# Mutational analysis of a nanobody against a DUF4406 domain-containing protein

The target was a DUF4406 domain-containing protein.

Target sequence: MNIYISGPIEGVDNYREKFERAKRIIEKGENKVINPAGLDLYGLTREQILNLDLVLLNLCDTIYMLKGWESSCGANREFGYALAKGMDIMFERDE

Starting nanobody, numbered sequentially along the chain: DVQLVESGGGLVQPGGSLRLSCAASESIESIIVLAWYRQGPGEQRELVAVIISDGGAIYADSVKGRFTISRDNAKNMVYLLMSNLRPEDTAVYYCNRLFTDPWGQGTQVTVSS

Structure prediction before any mutation:
């Protein structure tokens, strides 16, 4: 599976840690994981970053939604795209 | 691990052109995203261009219309064609995958009259 991680970034102090932890959990077997929070995107505009994220998402068959995604505009946009494309949807679970 | 080695830098006059090359140690066909970065003197490293496995490309606003990123999967090469170069393009240029931390030595581009 090609899995895209989606979740809140803006206003979340430890978002990089949350995305990386999720990657380690779901990166098993032959799964390929795209962690957009691990990208060094300095130099791109917000619009360019959003477009890149959609291109990366379009290369995936599965989206993995982190806790708190419901309050994130970026994550909701990615979720809506995934629904429209018919992608498999996974949700981060409570421990 | 895929190793990426940058080359093709040099001294060039303003308005000039250079083509940077990035040679991979193994097949890049399965690598979804490849990119060029640059770091000027005393500056933070910045993303310059991204190329996706389907051939799509995205550019920083500072280089849009002047730089072209491409990939040749058969030769395991990524290229950055730089045109209409300006002094502010002076930097060490790096090729990398977006999801890896190890950086190569880069290739120096100096634009000076």
């Amino acid at each position: 599976m090609n899995i895209y991680i989606s979740g809140p970034i803006e206003g979340v102090d430890n978002y990089r840690e949350k995305f990386e932890r999720a990657k380690r959990i779901i990166e098993k077997g032959e799964n390929k994981v795209i962690n957009p929070a691990g990208l060094d995107l300095y130099g791109l505009t917000r619009e360019q970053i959003l477009n890149l994220d959609l291109v990366l998402l379009n290369l995936c068959d599965t989206i993995y939604m982190l806790k708190g995604w419901e309050s994130s505009c970026g994550a909701n946009r990615e979720f809506g795209y995934a629904l429209a494309k018919g992608m498999d949807i996974m949700f981060e679970r409570d421990e | 691990d895929v190793q990426l080695v940058e080359s093709g830098g040099g001294l060039v006059q303003p308005g000039g052109s250079l083509r940077l090359s990035c040679a991979a140690s193994e097949s890049i066909e399965s690598i979804i995203v490849l990119a060029w970065y640059r770091q000027g003197p005393g500056e933070q490293r910045e993303l310059v261009a991204v190329i996706i496995s389907d051939g799509g490309a995205i550019y920083a606003d500072s280089v849009k219309g002047r730089f072209t990123i491409s990939r040749d999967n058969a030769k395991n090469m990524v290229y950055l064609l730089m045109s209409n170069l300006r002094p502010e393009d002076t930097a060490v240029y790096y090729c990398n995958r977006l999801f890896t931390d190890p950086w190569g030595q880069g290739t120096q581009v100096t634009v000076s009259s």

All structures and binding outcomes described here were computed rather than measured.

## 1. Ser53 to Tyr

Mutating Ser53 to Tyr in the binder's CDR2 lowered predicted affinity, and the starting design remained the incumbent. The serine had only grazed target Leu59. The variant could not be placed reliably on the target, leaving the cause unclear.

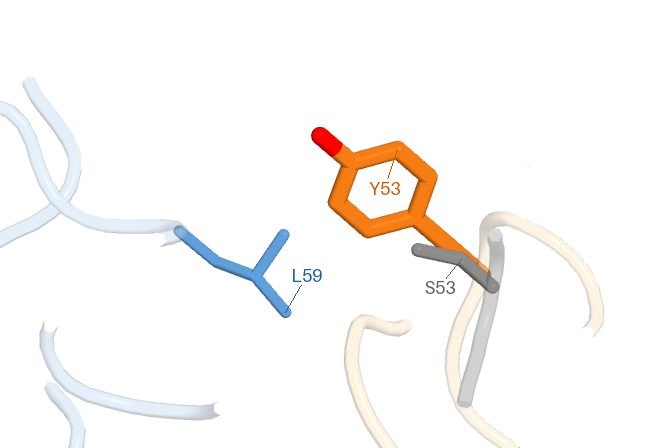
Ser53 to Tyr beside target Leu59, with the old side chain in gray, the new one in orange and the target residue in blue. These views use one predicted model apiece and draw its polar contacts as dashes; a bond that most other predictions lack is treated as absent in the text.

## 2. Tyr59 to Phe

Predicted affinity was essentially unchanged by Tyr59 to Phe in CDR2, which was not kept. The tyrosine had hydrogen-bonded to target Gln48 through its backbone, so its hydroxyl may have been dispensable, although the variant's binding mode was uncertain.

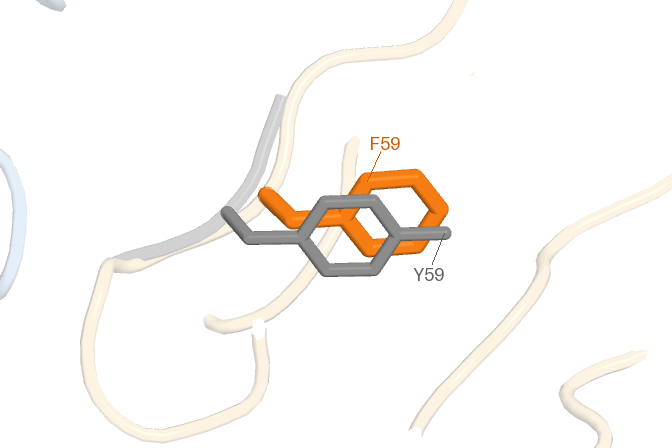
Tyr59 to Phe, with no target residue near enough to draw.

## 3. Val50 to Arg and Phe99 to Tyr

Together, Val50 to Arg in CDR2 and Phe99 to Tyr in CDR3 gave lower predicted affinity and were discarded. Val50 had rested against target Leu52, and Phe99 against target Ile34, Asn35 and Leu39. Added polarity may have suited these largely hydrophobic surfaces poorly, but no reliable complex emerged and neither mutation could be blamed individually.

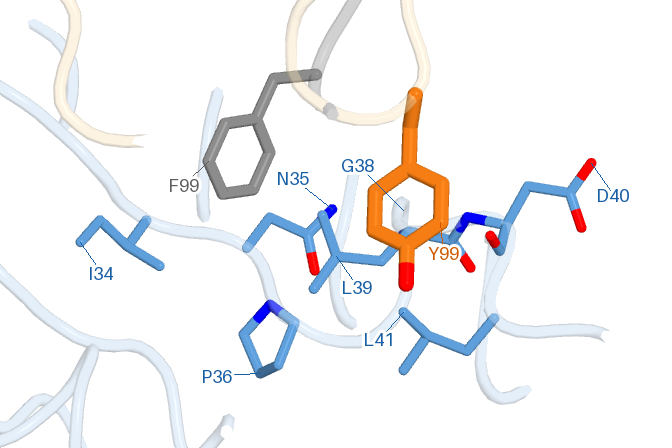
Phe99 to Tyr, superimposed on the earlier design's pose, near target Ile34, Asn35 and Leu39.

## 4. Leu98 to Phe

With Leu98 to Phe in CDR3, predicted affinity fell below that of the incumbent. The leucine had packed against target loop residue Leu39. A rigid aromatic ring may have been too bulky there, though the variant's placement was uncertain.

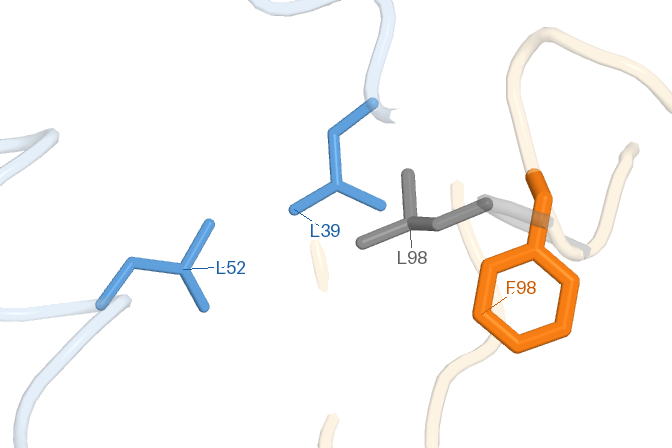
Leu98 to Phe, superimposed on the earlier design's pose, with target Leu39 and Leu52.

## 5. Leu98 to Tyr

Leu98 to Tyr was also predicted to lower affinity and was dropped. No dependable model showed what became of the contact with target Leu39, but two unfavorable aromatic residues suggested that this position had little room for a ring.

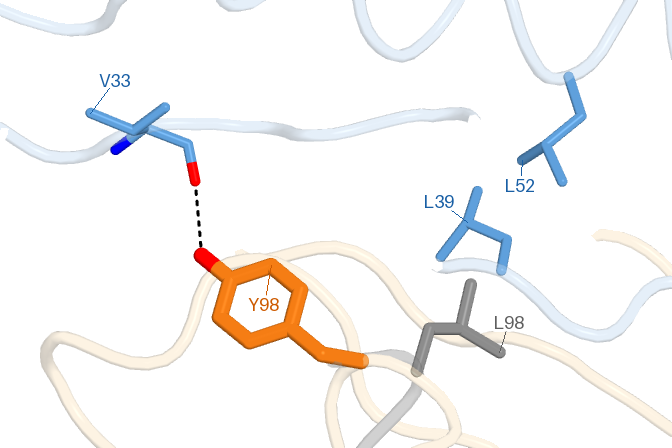
Leu98 to Tyr among target Val33, Leu39 and Leu52.

## 6. Ile58 to Phe

Changing Ile58 to Phe in CDR2 lowered predicted affinity, so the incumbent stood. The isoleucine had lain against Leu52 on a target helix. Its branched shape perhaps fitted better than a flat ring, although the variant gave no trustworthy pose for comparison.

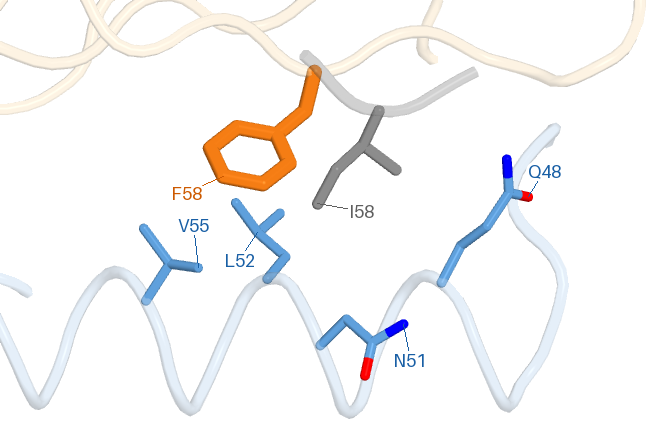
Ile58 to Phe with target Gln48, Asn51, Leu52 and Val55.

## 7. Phe99 to Asp

Phe99 to Asp in CDR3 gave higher predicted affinity, and this variant became the incumbent. The ring had packed against target Ile34, Asn35 and Leu39, whereas aspartate only brushed target Lys23, Gly38 and Leu39. However, binder Leu98 gained a backbone-to-backbone hydrogen bond with target Asp40 and packing against target Leu41.

Elsewhere, binder Val33 lost its packing against target Leu56, and binder Asp61 its hydrogen bond to target Gln48. Removing the ring plausibly let CDR3 settle against the target loop, outweighing those losses.

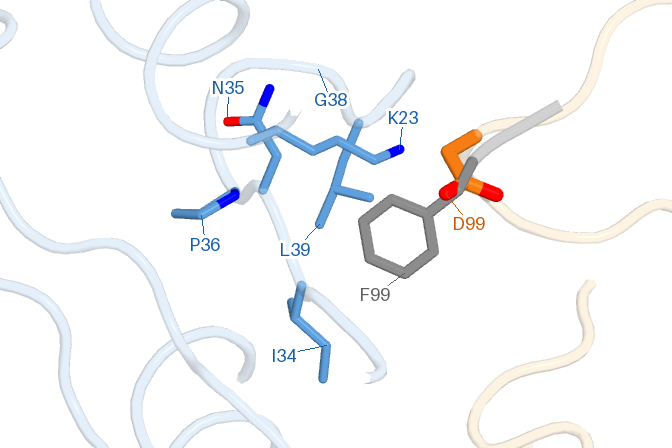
Phe99 to Asp near target Lys23, Ile34, Asn35, Gly38 and Leu39.

## 8. Ile52 to Val

Shortening Ile52 to Val in CDR2 left predicted affinity about level, and the incumbent stayed. Valine still packed against target Val55 but no longer against Leu59, and the backbone bond between binder Leu98 and target Asp40 disappeared. The contacts did not explain why these losses cost so little.

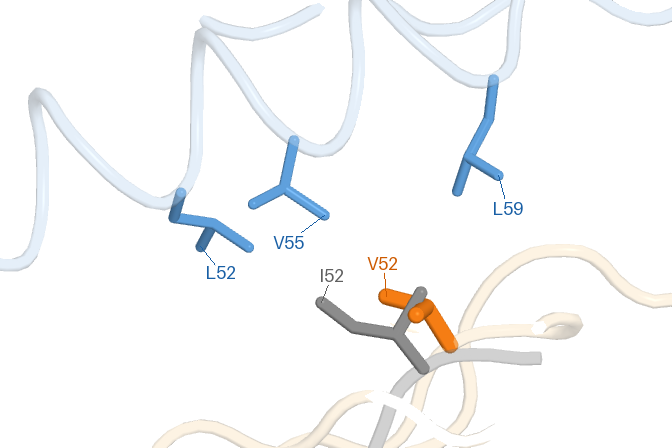
Ile52 to Val with target Leu52, Val55 and Leu59.

## 9. Ser30 to Asp

Ser30 to Asp in CDR1 made no appreciable difference to predicted affinity and was not adopted. A glancing contact with target Lys32 became a salt bridge. Such pairs often gain little when water competes for both charges, as may have happened here.

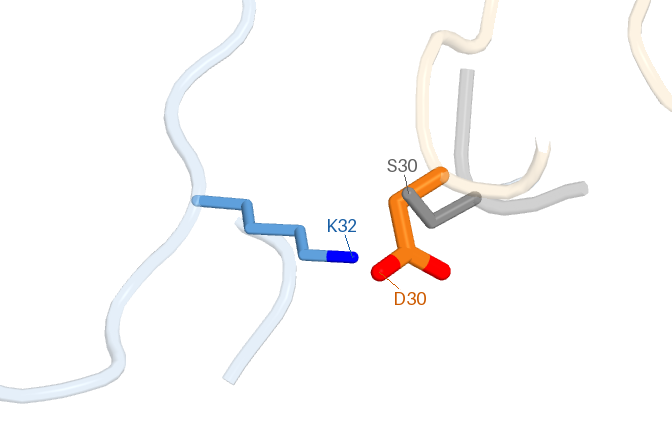
Ser30 to Asp beside target Lys32.

## 10. Tyr59 to Phe and Leu98 to Asn

Predicted affinity was lower when Tyr59 to Phe was combined with Leu98 to Asn, and neither was retained. Phe59 preserved the backbone hydrogen bond to target Gln48. Asn98 merely skimmed target Gly38 and Leu39, giving up leucine's packing against Leu39 and Leu41 and its backbone bond with Asp40. Given the neutral result of step 2, Asn98 was the likelier cause, although it was not tested alone.

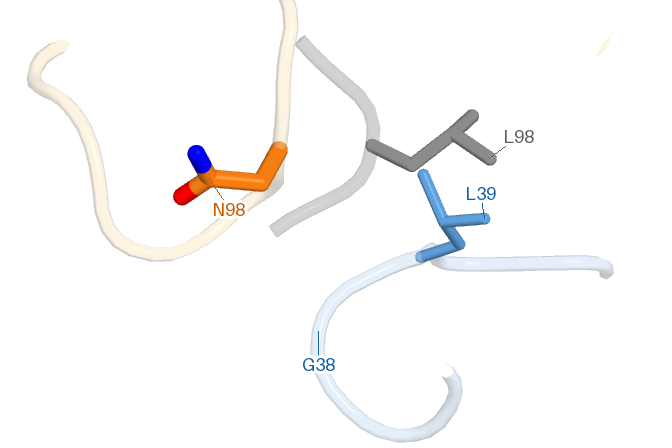
Leu98 to Asn, with the old binder superimposed on the new pose, near target Gly38 and Leu39.

## 11. Val33 to Leu

Val33 to Leu in the binder's CDR1 raised predicted affinity and was carried forward. Valine had scarcely reached target Leu56, while leucine packed against both Leu39 and Leu56. The longer side chain probably filled hydrophobic space between the target's loop and helix. The gain came despite lost packing between binder Ile52 and target Leu59, and between binder Leu98 and target Leu41.

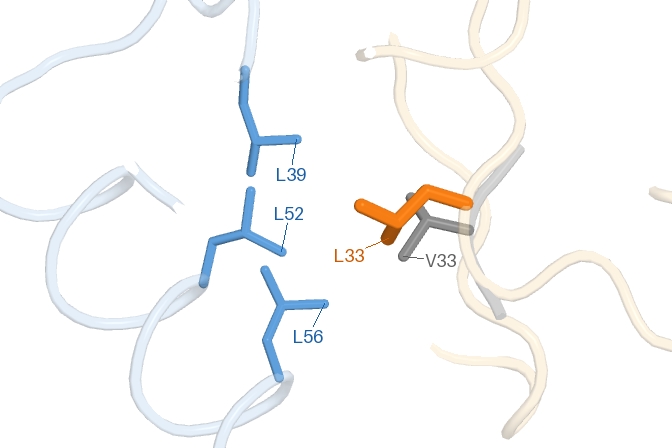
Val33 to Leu among target Leu39, Leu52 and Leu56.

## 12. Ile52 to Val and Gly56 to Thr

Pairing Ile52 to Val with Gly56 to Thr in CDR2 produced higher predicted affinity, and both entered the incumbent. Binder residue 52 stopped packing against target Leu52 but stayed on Val55. Thr56 also met target Val55, where glycine had made no stable contact. Since Val52 alone had been neutral in step 8, the added threonine contact was a plausible source of the gain, but the background had changed and a joint effect remained possible.

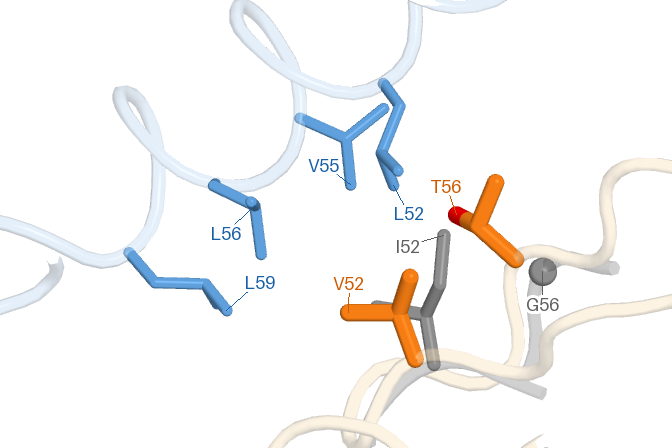
Ile52 to Val and Gly56 to Thr with target Leu52, Val55, Leu56 and Leu59.

## 13. Ala57 to Thr

After Ala57 to Thr in CDR2, predicted affinity was much the same, and alanine stayed. Neither residue engaged the target consistently, so the larger side chain apparently had nothing to add.

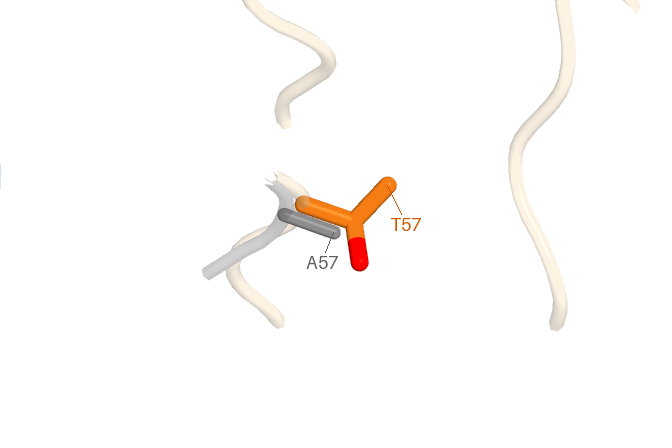
Ala57 to Thr, with no target residue close enough to show.

## 14. Asp54 to Asn

Asp54 to Asn in CDR2 roughly matched the incumbent's predicted affinity and was set aside. Both residues made only marginal contact with target Val55 and Leu59, suggesting that the charge mattered little at this edge of the interface.

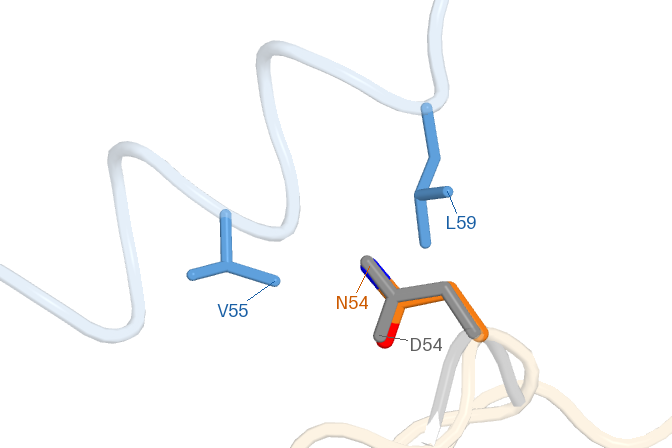
Asp54 to Asn near target Val55 and Leu59.

## 15. Leu98 to Gly

Mutating Leu98 to Gly in CDR3 yielded higher predicted affinity and a new incumbent. By this stage, leucine only lightly touched the target loop from Gly38 to Leu41. Glycine restored the backbone hydrogen bond with target Asp40, and binder Leu33 gained packing against target Leu52. Having no side chain probably let the backbone approach more closely, consistent with the poorer results for variants carrying Phe, Tyr or Asn here.

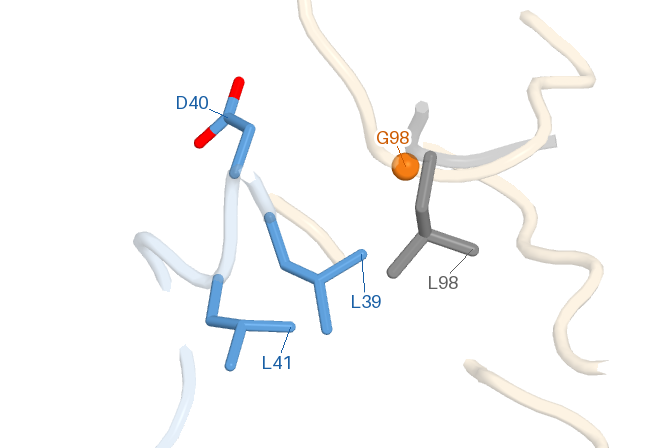
Leu98 to Gly beside target Leu39, Asp40 and Leu41.

## 16. Ser30 to Gly

Predicted affinity held steady with Ser30 to Gly, which was not kept. The faint contact with target Lys32 vanished, implying that it had contributed little.

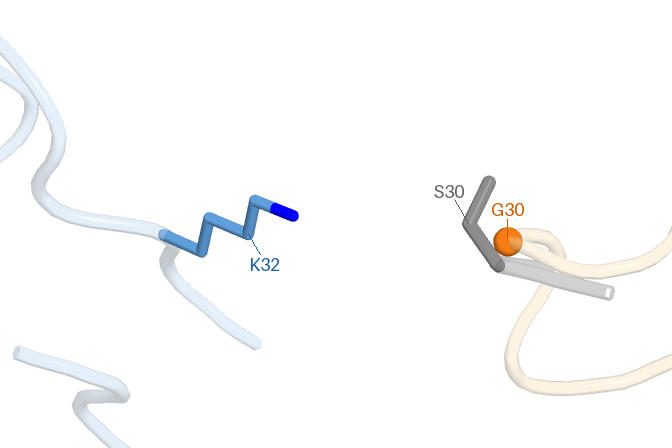
Ser30 to Gly near target Lys32.

## 17. Thr100 to Gly

Thr100 to Gly in CDR3 was neutral for predicted affinity, leaving the incumbent in place. Threonine had just grazed target Gly38, and glycine made no persistent contact. Unlike at position 98, removing the side chain brought no new backbone bond.

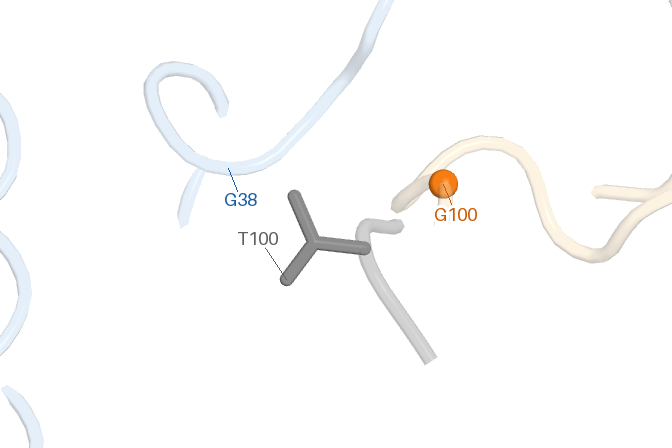
Thr100 to Gly near target Gly38.

## 18. Asp99 to Leu

Changing Asp99 to Leu gave comparable predicted affinity, and aspartate was retained. Both only brushed target Gly38 and Leu39. This suggested that step 7 had owed more to removing the aromatic ring than to adding a charge.

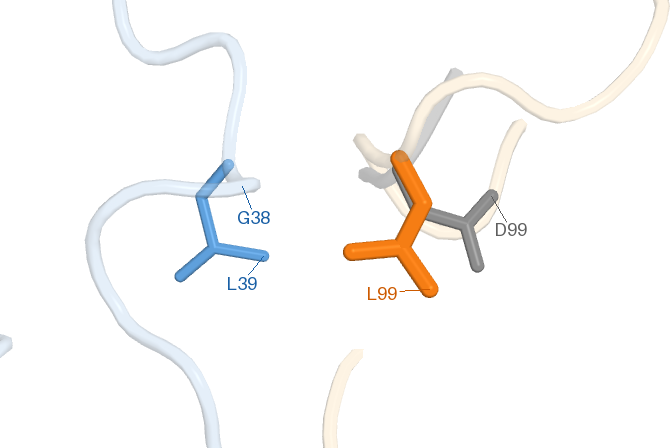
Asp99 to Leu with target Gly38 and Leu39.

## 19. Ser30 to Asn

Ser30 to Asn left predicted affinity about where it was and was not adopted. The light contact with target Lys32 was lost, while binder Ile32 gained packing against target Leu59, with no evident net benefit.

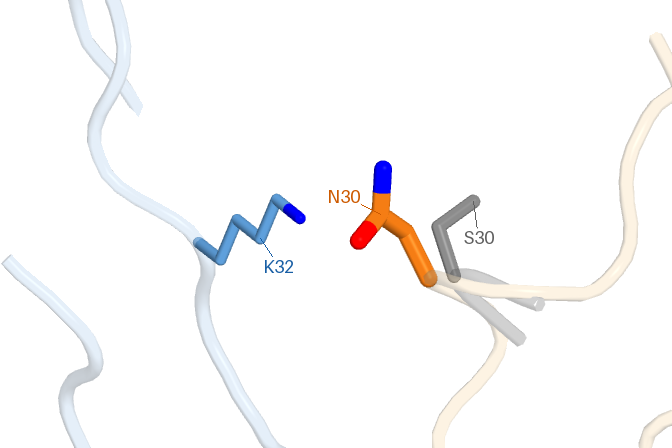
Ser30 to Asn near target Lys32.

## The final design and the target's preferences

The best design was the incumbent from step 15, with far higher predicted affinity than the start and a confidently modelled interface. It carried Val33 to Leu, Ile52 to Val, Gly56 to Thr, Leu98 to Gly and Phe99 to Asp.

Final sequence: DVQLVESGGGLVQPGGSLRLSCAASESIESIILLAWYRQGPGEQRELVAVIVSDGTAIYADSVKGRFTISRDNAKNMVYLLMSNLRPEDTAVYYCNRGDTDPWGQGTQVTVSS

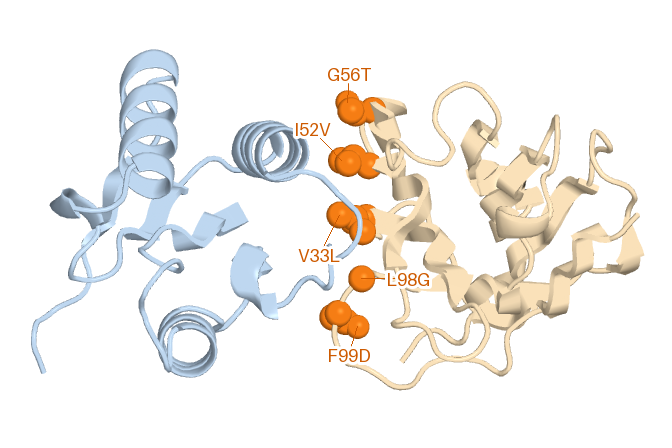
The final complex, with the target in pale blue, the binder in pale orange and side chains that differ from the start as orange spheres.

The predictions favored aliphatic and small branched side chains against the target's hydrophobic helical face. Binder Leu33 reached target Leu52 and Leu56, binder Val52 and Thr56 met target Val55, and binder Ile58 lay against target Leu44, Gln48 and Leu52. Binder Ile32 added packing against target strand residue Ile34, and the backbone of binder Tyr59 bonded to target Gln48.

Along the target loop, the models favored backbone hydrogen bonds: binder Gly98 and Tyr37 with target Asp40, and binder Leu47 with target Tyr42. The framework also supplied packing, through Leu47 against target Leu41 and Leu44, and through Gln44 and Glu46 against target Tyr42. These framework residues were never varied.

The predictions disfavored aromatic rings at binder positions 58, 98 and 99 and, less certainly, Arg50 and Asn98. The substitutions tried at positions 30, 54, 57 and 100 offered no predicted gain, even with a new salt bridge, and Tyr at position 53 was unfavorable. Overall, the models preferred snug hydrophobic packing on the helix and a CDR3 slim enough to lay its backbone against the loop.